# Reshaping an antibody against Yersinia general secretion pathway protein C

The surface this antibody covered on Yersinia general secretion pathway protein C had two characters: a hydrophobic patch where helices met strands, and a neighboring stretch rich in lysine and arginine. Every structure and binding effect described here was computed, not measured.

Target sequence: MAEEIKNTIFFKRKYKEDDKEIIIEFENILNSPLYTGILKLVGVLEHTDKASSIAILEFKRKQNLYLEGDKIDAITIIKILKDRIIVNENGGYYTLVIL

Starting antibody Fv: VH: EVQLVESGGGLVQPGGSLRLSCAASGFTINYFIYNWVRQAPGKGLEWVGEIIIAGKKSTTHYAESVKGRFTISRDDSKNSLYLQMNSLKTEDTAVYYCARSGPFDFFDDSNFYNKAPWGQGTTVTVSS VL: DIVMTQTPLSLSVTPGQPASISCKSSQSLVNEYGNSGLNWVLQKPGQSPQRLIYEASNRDSGVPDRFSGSGSGTDFTLKISRVEAEDVGVYYCMQEYEELTFGQGTKLEIK

Predicted structure:
């Protein structure tokens, strides 16, 4: 288990067995597959204050601005990066890239 | 700027309860290790407990002296952490700090994640 | 629990002179990536703690270069090359190898 996480480096402390589900969750987030649904990432306005970064998303032919933690139906914005975002839809993680 | 701010301290009788808050700004709480650390008057720093957060999942660990009495929780909508303290004892009297662990390497976005803020503290006094 | 032992517990220094604080851990703090999970934290009078050094030797942003950390494994040192009046306070070593534990603190005063 500890050897499996060193290539994904997200916190640098001793692995514990009861941390296993947390470590797996970080792996799922990092390796999330591409989103194939109707939500489209149009752009990102990255801010030095990461909580103020903005994703521009198109849903049902309307564009709106979203922050980390915002919800669109069953989708939660998990992380906004400079060229992509990660969302959670019904317990699964997915990556949206700018098209 | 990344910031943590504690609140909710006060005077309480032994056996009472109190909930401390730790409000985060400049980042979202959903990816880090957060610690509650306390300092009794004239004493050093003592770890109370932690919450490890990865997206929608989290896990907690506690110092033996508080296990079963204290509970750490999160409220993503308020970007805040809480320390629920029950069955308080006079030896729980202290200034309570929340702090974020670092460095933390996530998506190779490391400059933001290397910061390790401490709050300014909130005072809990347990006295008859 | 990992026990952290600091020496000395109190230090009185003439301004401009060097200071050195030792921290020893009861077990190795070297993680799987070869880094020692040892931090130095300063609590100035009336203030909350603030991190100075992480992973044994890396200065935080804004920390003057007169502060340096060294060591690996179980033996660590914080050095201040020339002590200034603003450096007064209590210095703690703190391990992040697992659940946090702290040294007893070293109170630095100006003579």
């Amino acid at each position: 288990m500890a050897e499996e996480i060193k290539n994904t480096i997200f916190f640098k402390r001793k692995y514990k067995e009861d941390d296993k589900e947390i470590i797996i969750e970080f792996e799922n987030i990092l390796n999330s597959p591409l989103y194939t649904g109707i939500l489209k990432l149009v752009g990102v306005l990255e801010h030095t204050d990461k909580a103020s970064s903005i994703a521009i998303l198109e849903f049902k032919r309307k564009q709106n601005l979203y922050l980390e933690g915002d919800k669109i139906d069953a989708i939660t914005i998990i992380k906004i990066l400079k060229d992509r975002i990660i969302v959670n839809e019904n317990g699964g993680y997915y990556t949206l890239v700018i098209l | 700027e990344v910031q943590l701010v504690e609140s909710g301290g006060g005077l309480v009788q032994p056996g009472g309860s109190l909930r401390l808050s730790c409000a985060a700004s400049g980042f979202t709480i959903n990816y880090f290790i957060y610690n509650w650390v306390r300092q009794a008057p004239g004493k050093g720093l003592e770890w109370v407990g932690e919450i490890i957060i990865a997206g929608k999942k989290s896990t907690t660990h506690y110092a033996e002296s508080v296990k079963g009495r204290f509970t750490i929780s999160r409220d993503d909508s308020k970007n805040s952490l809480y320390l629920q303290m029950n069955s308080l004892k006079t030896e729980d009297t202290a200034v309570y700090y929340c702090a974020r662990s670092g460095p933390f390497d996530f998506f190779d976005d490391s400059n933001f994640y290397n910061k390790a803020p401490w709050g300014q503290g909130t005072t809990v006094t347990v006295s008859s | 629990d990992i026990v952290m032992t600091q020496t000395p517990l109190s230090l009185s220094v003439t301004p401009g002179q060097p200071a050195s604080i030792s921290c020893k851990s009861s077990q190795s703090l070297v993680n799987e990536y070869g880094n020692s999970g040892l931090n130095w934290v300063l609590q100035k009078p009336g203030q909350s703690p603030q991190r100075l050094i992480y992973e044994a030797s890396n200065r935080d942003s804004g920390v003057p270069d007169r502060f340096s950390g060294s060591g690996s494994g179980t033996d660590f040192t914080l050095k201040i090359s020339r002590v200034e009046a603003e450096d007064v306070g209590v210095y703690y070593c703190m391990q992040e190898y697992e659940e946090l534990t702290f040294g007893q603190g070293t109170k630095l005063e100006i003579k």

Numbering runs sequentially along each chain, without an antibody numbering scheme. Each variant was built on the best design so far, the template, and compared with it. Swaps came in groups, so explanations for individual residues are inferences.

## Heavy-chain K56Y, light-chain N35Y and E99D

Heavy-chain K56 touched target T76 and Y93. Light-chain N35 grazed target K12, and light-chain E99 formed salt bridges with target R13 and K16.

The prediction was essentially unchanged, and the template stayed. The new tyrosines lay against target I78, N88 and K12, while the shorter acid bridged only K16. Gains and losses may have canceled.

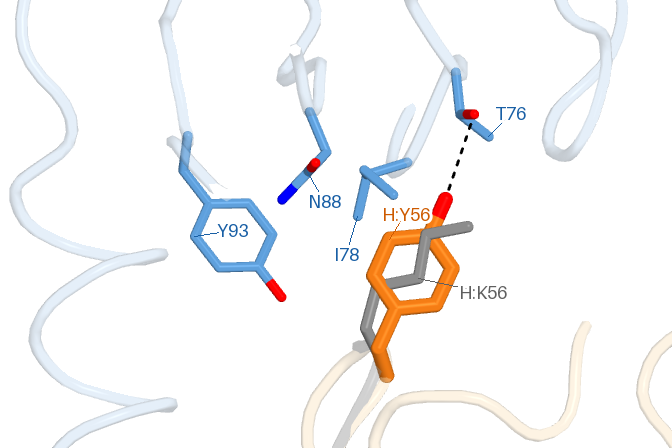
Heavy-chain K56Y, with the old side chain gray, the new one orange, and target T76, I78, N88 and Y93 blue. In every panel, a dashed line is a polar contact in that particular model; a bond that most other predictions lack is treated as absent in the text.

## Heavy-chain Y31F, light-chain N31D

Heavy-chain Y31 rested on target I29, I78 and K79 and hydrogen-bonded to the I78 backbone. Light-chain N31 bonded to the backbone of target K12.

This variant came out ahead in the prediction and became the template. Both hydrogen bonds disappeared, but phenylalanine kept the packing, and the aspartate grazed target N7 and K12. A plain ring may have suited the greasy patch, and an acid the nearby lysine.

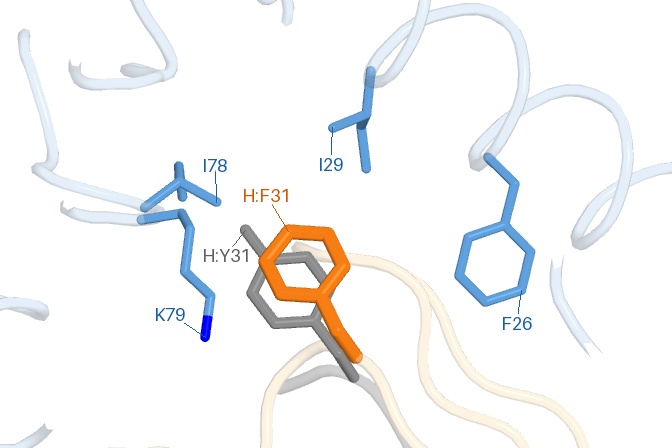
Heavy-chain Y31F beside target F26, I29, I78 and K79.

## Heavy-chain F112L, light-chain E98D and L100Q

Heavy-chain F112 leaned on target K50. In CDR-L3, light-chain E98 only brushed target R13 and K14, and light-chain L100 had no lasting contact.

The swaps were predicted to strengthen binding and were carried forward. Leucine still met target K50, and glutamine stayed off the target. Light-chain D98 formed salt bridges with target K14 and K16, suggesting that the shorter acid placed its charge better.

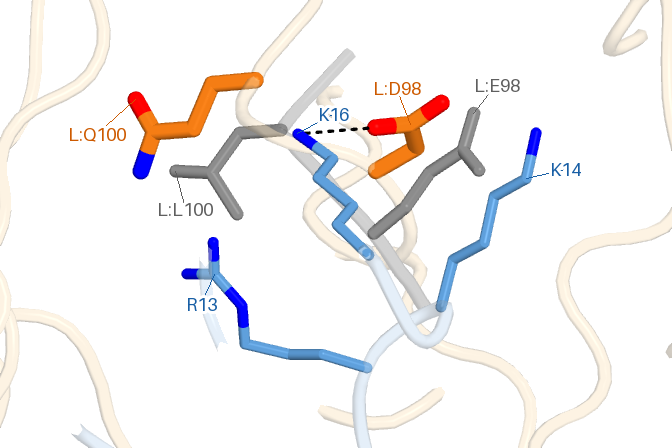
Light-chain E98D and L100Q with target R13, K14 and K16.

## Heavy-chain L112F, light-chain D31N

In the template, heavy-chain L112 touched target K50, and light-chain D31 had settled against target K12.

Restoring both starting residues was computed to be unfavorable. Those contacts survived and the ring added target E46, but the antibody shifted, losing hydrogen bonds to target E68 and I78. Either the added bulk or the lost charge could have been responsible.

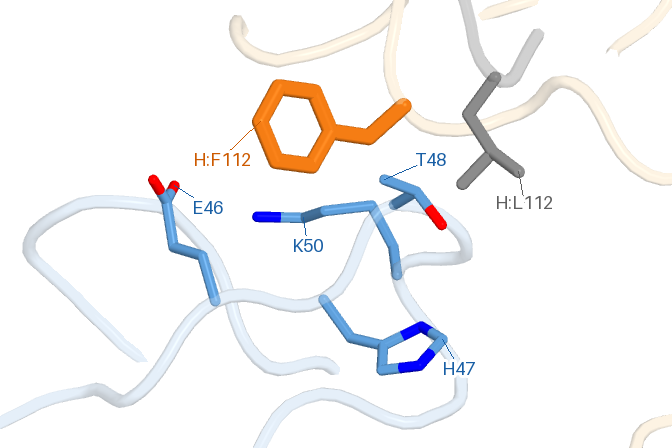
Heavy-chain L112F near target E46 and K50.

## Heavy-chain F31Y and I33V, light-chain D31N

Heavy-chain F31 sat among target F26, I29, I78 and K79. Heavy-chain I33 pressed on target R13, and light-chain D31 on target K12.

This variant was far less likely to bind, by the model. Tyrosine and asparagine kept their predecessors' contacts, but valine scarcely reached target R13 and the pose moved. Looser packing may have compounded the loss of an acid.

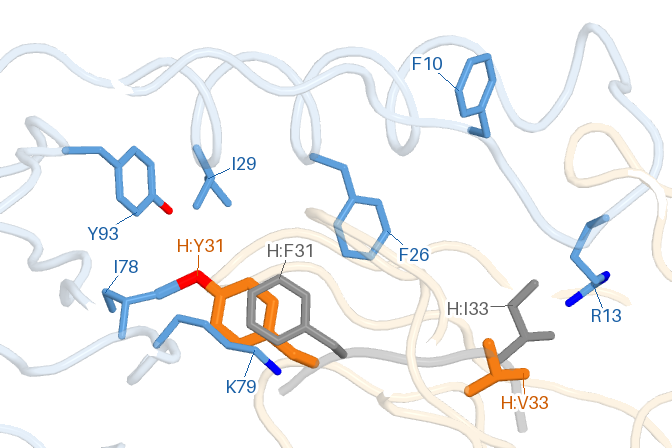
Heavy-chain F31Y and I33V with target R13, F26, I29, I78 and K79.

## Heavy-chain D105T and F106W

In CDR-H3, heavy-chain D105 had no stable partner, while heavy-chain F106 nestled against target I9, F26 and L30.

The pair was expected to hurt binding and was dropped. Threonine picked up target I9, but tryptophan traded I9 and F26 for L81, perhaps because it was too large for the original spot.

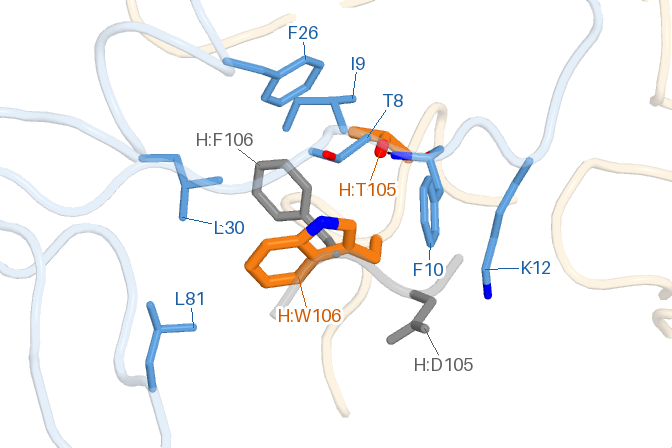
Heavy-chain F106W and D105T with target I9, F26, L30 and L81.

## Heavy-chain I52N, light-chain Y33H

Heavy-chain I52 touched target F10 and I22. Light-chain Y33 lay on target F11 and K12 and hydrogen-bonded to the T8 backbone.

The prediction put this variant far behind. In a shifted pose, asparagine only skimmed target D19 and I22, and histidine moved to F10. A polar amide was probably a poor substitute against hydrophobic partners.

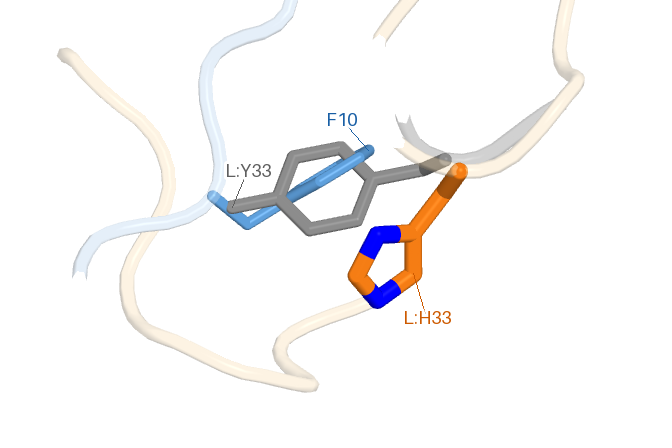
Light-chain Y33H near target F10, with the old binder overlaid on the new pose.

## Heavy-chain D109E, light-chain D31G and Y33W

Heavy-chain D109 grazed target K50. Light-chain D31 touched target K12, and light-chain Y33 met target T8, F11 and K12.

These swaps were predicted to weaken binding. Glutamate reached target L81, glycine made no lasting contact, and tryptophan lay on N7 and T8. Both light-chain positions had let go of target K12, a plausible cost.

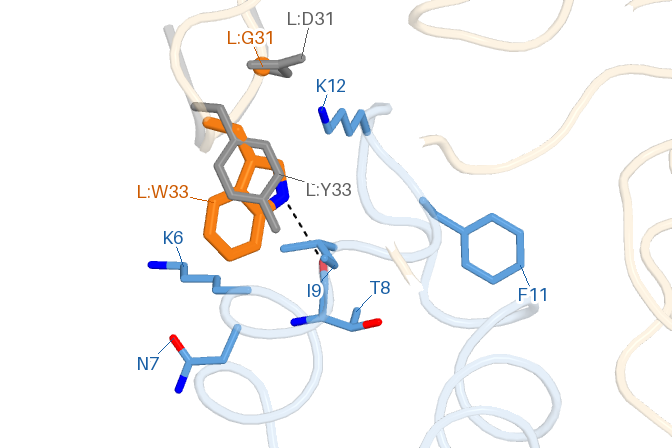
Light-chain Y33W and D31G with target N7, T8, F11 and K12.

## Heavy-chain A54I, light-chain E32D and D98E

Heavy-chain A54 fitted against target I22, E25 and F26. Light-chain E32 shared a backbone hydrogen bond with target F11, and light-chain D98 bridged target K14 and K16.

The combination was computed to be strongly unfavorable. Isoleucine added target F10 and F11, but the backbone bond and both salt bridges vanished. The extra hydrophobic contact apparently could not compensate, and may have crowded heavy-chain I52 off target F10.

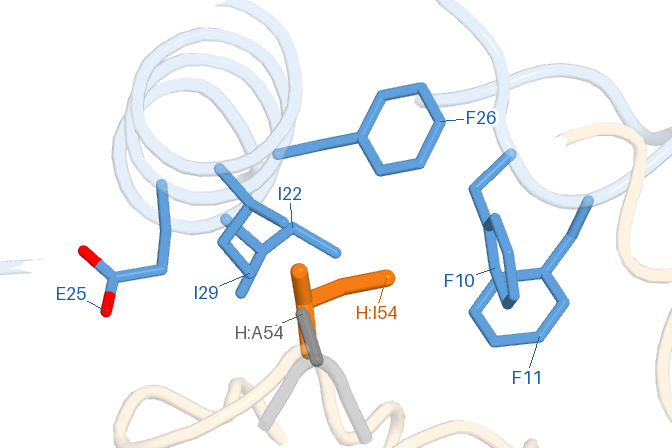
Heavy-chain A54I among target F10, F11, I22, E25 and F26.

## Heavy-chain G26N and F27Y, light-chain D98P

Heavy-chain G26 made a backbone hydrogen bond with target K50, and heavy-chain F27 brushed target D49 and A51. Light-chain D98 held target K14 and K16.

The variant came out behind in the prediction. The heavy-chain swaps added contact with target D49 and K50, while proline rested on R13. Giving up the lysine salt bridges likely outweighed those gains.

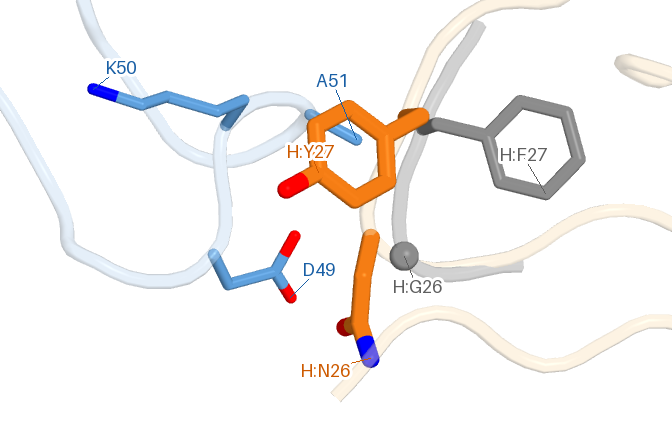
Heavy-chain G26N and F27Y beside target D49, K50 and A51.

## Heavy-chain I33K, K57P and P103Q

Heavy-chain I33 lay against target R13, heavy-chain K57 touched target E25, and heavy-chain P103 hardly reached target K12.

Together the swaps were expected to hurt badly. Glutamine engaged target K12 and R13, but proline lost E25 and the antibody shifted. The new lysine put a positive charge beside target R13, probably repelling it.

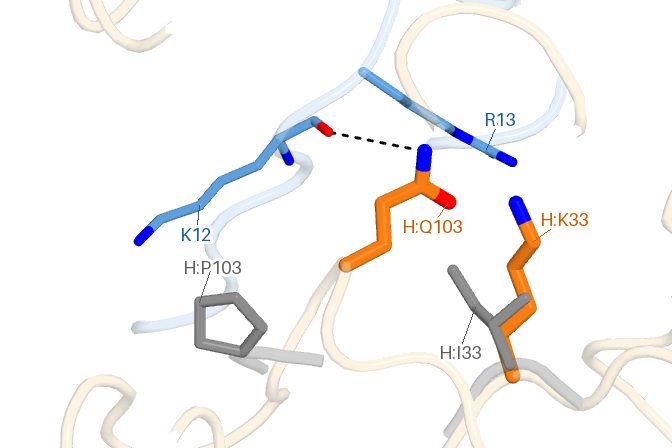
Heavy-chain P103Q and I33K near target K12 and R13, with the old binder overlaid on the new pose.

## Heavy-chain I33E and F106I, light-chain Y97Q

Heavy-chain I33 contacted target R13, heavy-chain F106 met target I9, F26 and L30, and light-chain Y97 covered target R13 and K14.

By the model, binding became much less likely. Glutamate did form a salt bridge with target R13, and isoleucine kept the ring's partners, but glutamine retained only a backbone bond to K14. Packing along these long basic side chains may have mattered more than another charge pair.

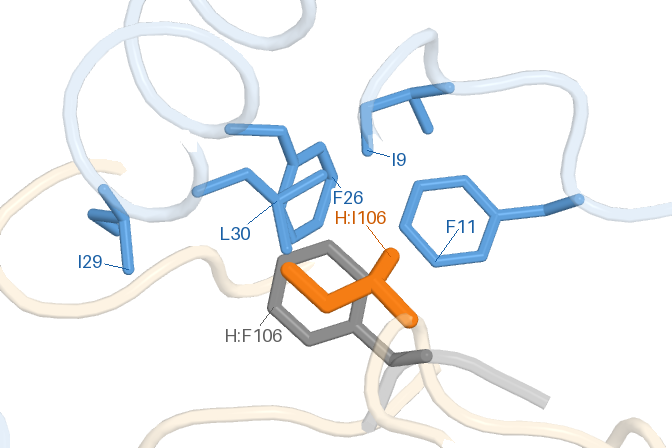
Heavy-chain F106I with target I9, F26 and L30.

## Heavy-chain G55L, D105W and L112W

Heavy-chain G55 skimmed target I29, I78 and Y93, heavy-chain D105 lacked a steady partner, and heavy-chain L112 touched target K50.

The bulkier set was computed to be unfavorable. Leucine packed where glycine had skimmed, and the tryptophans found target F11, F26, K79 and L81. Making room for them may have caused the accompanying shift, which broke CDR-H2 contacts with target F10, N88 and Y93.

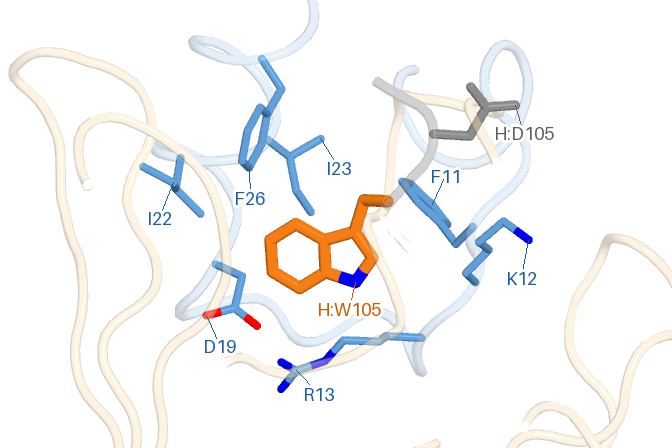
Heavy-chain D105W near target F11 and F26, with the old binder overlaid on the new pose.

## Heavy-chain F106L and D108G, light-chain Y33D

Heavy-chain F106 sat on target I9, F26 and L30, while heavy-chain D108 had no regular contact. Light-chain Y33 touched target T8, F11 and K12.

This set was expected to help binding and became the template. In a new pose, leucine kept target I9 and F26 and added a backbone hydrogen bond with I9. Light-chain D33 bonded to target N7 and bridged K12, while heavy-chain D105 paired with target K79. A smaller side chain and a flexible glycine may have let CDR-H3 reseat itself.

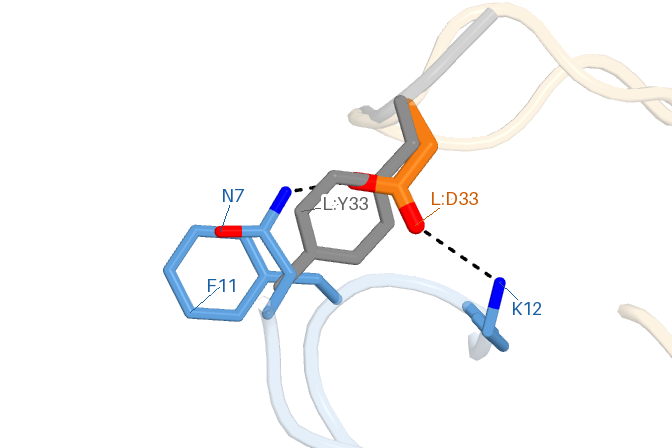
Light-chain Y33D near target N7, F11 and K12, with the old binder overlaid on the new pose.

## Heavy-chain K56N and D109R, light-chain D33Y

Heavy-chain K56 now only grazed target G91 and Y93. Heavy-chain D109 bridged target K6 and K79, and light-chain D33 held target N7 and K12.

The prediction came out about level, leaving the template in place. Asparagine stayed peripheral, arginine rested on target K79, and tyrosine spread over K6, N7, F11 and K12. Its packing and hydrogen bonds may have offset the lost salt bridges.

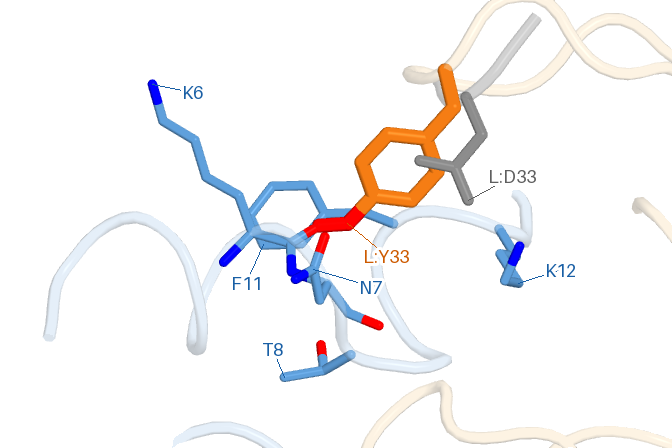
Light-chain D33Y with target K6, N7, F11 and K12.

## Light-chain D33K and D98E

Both aspartates paired with lysines: light-chain D33 with target K12, and light-chain D98 with target K14 and K16.

Replacing them was predicted to weaken binding sharply. The pose changed, lysine landed on target F10, and glutamate only brushed R13 and K14. This time, seemingly, too little made up for the missing salt bridges.

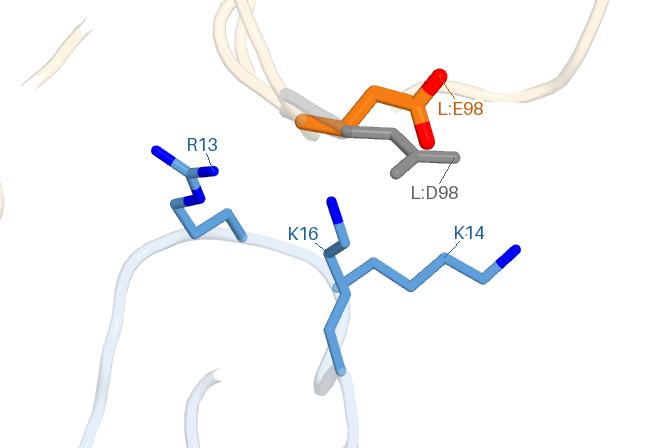
Light-chain D98E beside target R13, K14 and K16.

## Heavy-chain E50W and L106I, light-chain E99W

Heavy-chain E50 bridged target R13, light-chain E99 bridged target K16, and heavy-chain L106 held target I9 and F26.

The variant fell behind in the prediction. The tryptophans touched the same basic residues without forming salt bridges, and isoleucine lost target I9, including the backbone bond. Either loss could have contributed.

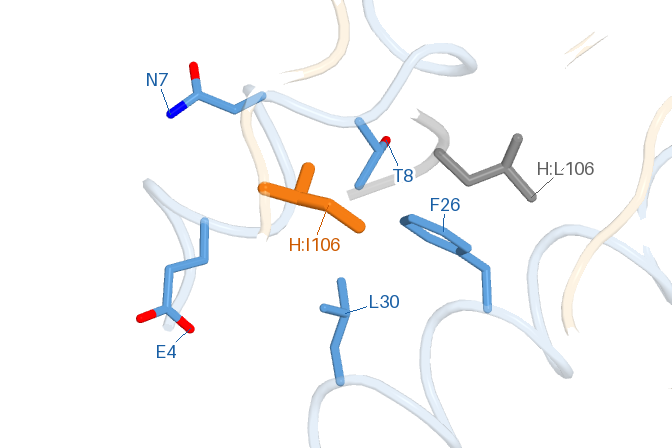
Heavy-chain L106I near target F26 and L30, with the old binder overlaid on the new pose.

## Heavy-chain D105F, L106M and D109W

Heavy-chain D105 and D109 both bridged target K79, the latter also reaching target K6. Heavy-chain L106 lay on target I9 and F26.

The computed effect was strongly unfavorable. As the antibody shifted, phenylalanine took over target I9 and F26, methionine moved to F10 and K12, and tryptophan met L81 and R84. Exchanging both acids for large rings probably unseated the loop.

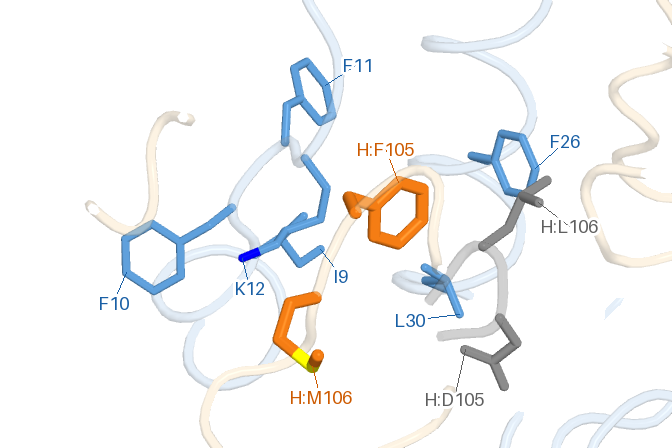
Heavy-chain D105F and L106M near target I9, F10, K12 and F26, with the old binder overlaid on the new pose.

## The resulting design

The best design carried heavy-chain Y31F, F106L, D108G and F112L with light-chain N31D, Y33D, E98D and L100Q. It came out far ahead of the start in the prediction, with a confidently modelled interface.

Final sequence: VH: EVQLVESGGGLVQPGGSLRLSCAASGFTINFFIYNWVRQAPGKGLEWVGEIIIAGKKSTTHYAESVKGRFTISRDDSKNSLYLQMNSLKTEDTAVYYCARSGPFDLFGDSNLYNKAPWGQGTTVTVSS VL: DIVMTQTPLSLSVTPGQPASISCKSSQSLVDEDGNSGLNWVLQKPGQSPQRLIYEASNRDSGVPDRFSGSGSGTDFTLKISRVEAEDVGVYYCMQEYDEQTFGQGTKLEIK

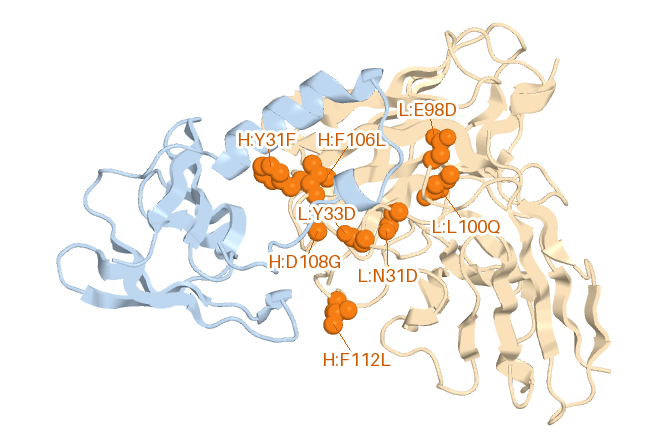
The whole complex, with the target pale blue, the binder pale orange and side chains changed from the start as orange spheres.

## What this target wants from a binder

The predictions favored acids facing the target's basic stretch: light-chain D31, D33 and E55 at target K12, heavy-chain E50 at target R13, light-chain D98 at target K14 and K16, and light-chain E99 at target K16. Length seemed to matter, since every variant replacing light-chain D98 fell behind, even with glutamate. Heavy-chain D105 and D109 paired with target K79, although heavy-chain D109 and light-chain D33 were replaceable in a variant that added other contacts.

On the hydrophobic patch around target I9, F10, I22, F26, I29 and L30, the predictions favored rings at heavy-chain F31 and F107, aliphatic side chains at heavy-chain I52 and L106, and a small heavy-chain A54. They also favored keeping heavy-chain I33 and light-chain Y97 packed against target R13.

The changes to avoid, though none was tested alone, were lysine at position 33 of either chain, a polar residue at heavy-chain 52, and tryptophan at any position tried. Overall, the model preferred modest hydrophobic side chains and well-placed negative charge to added bulk.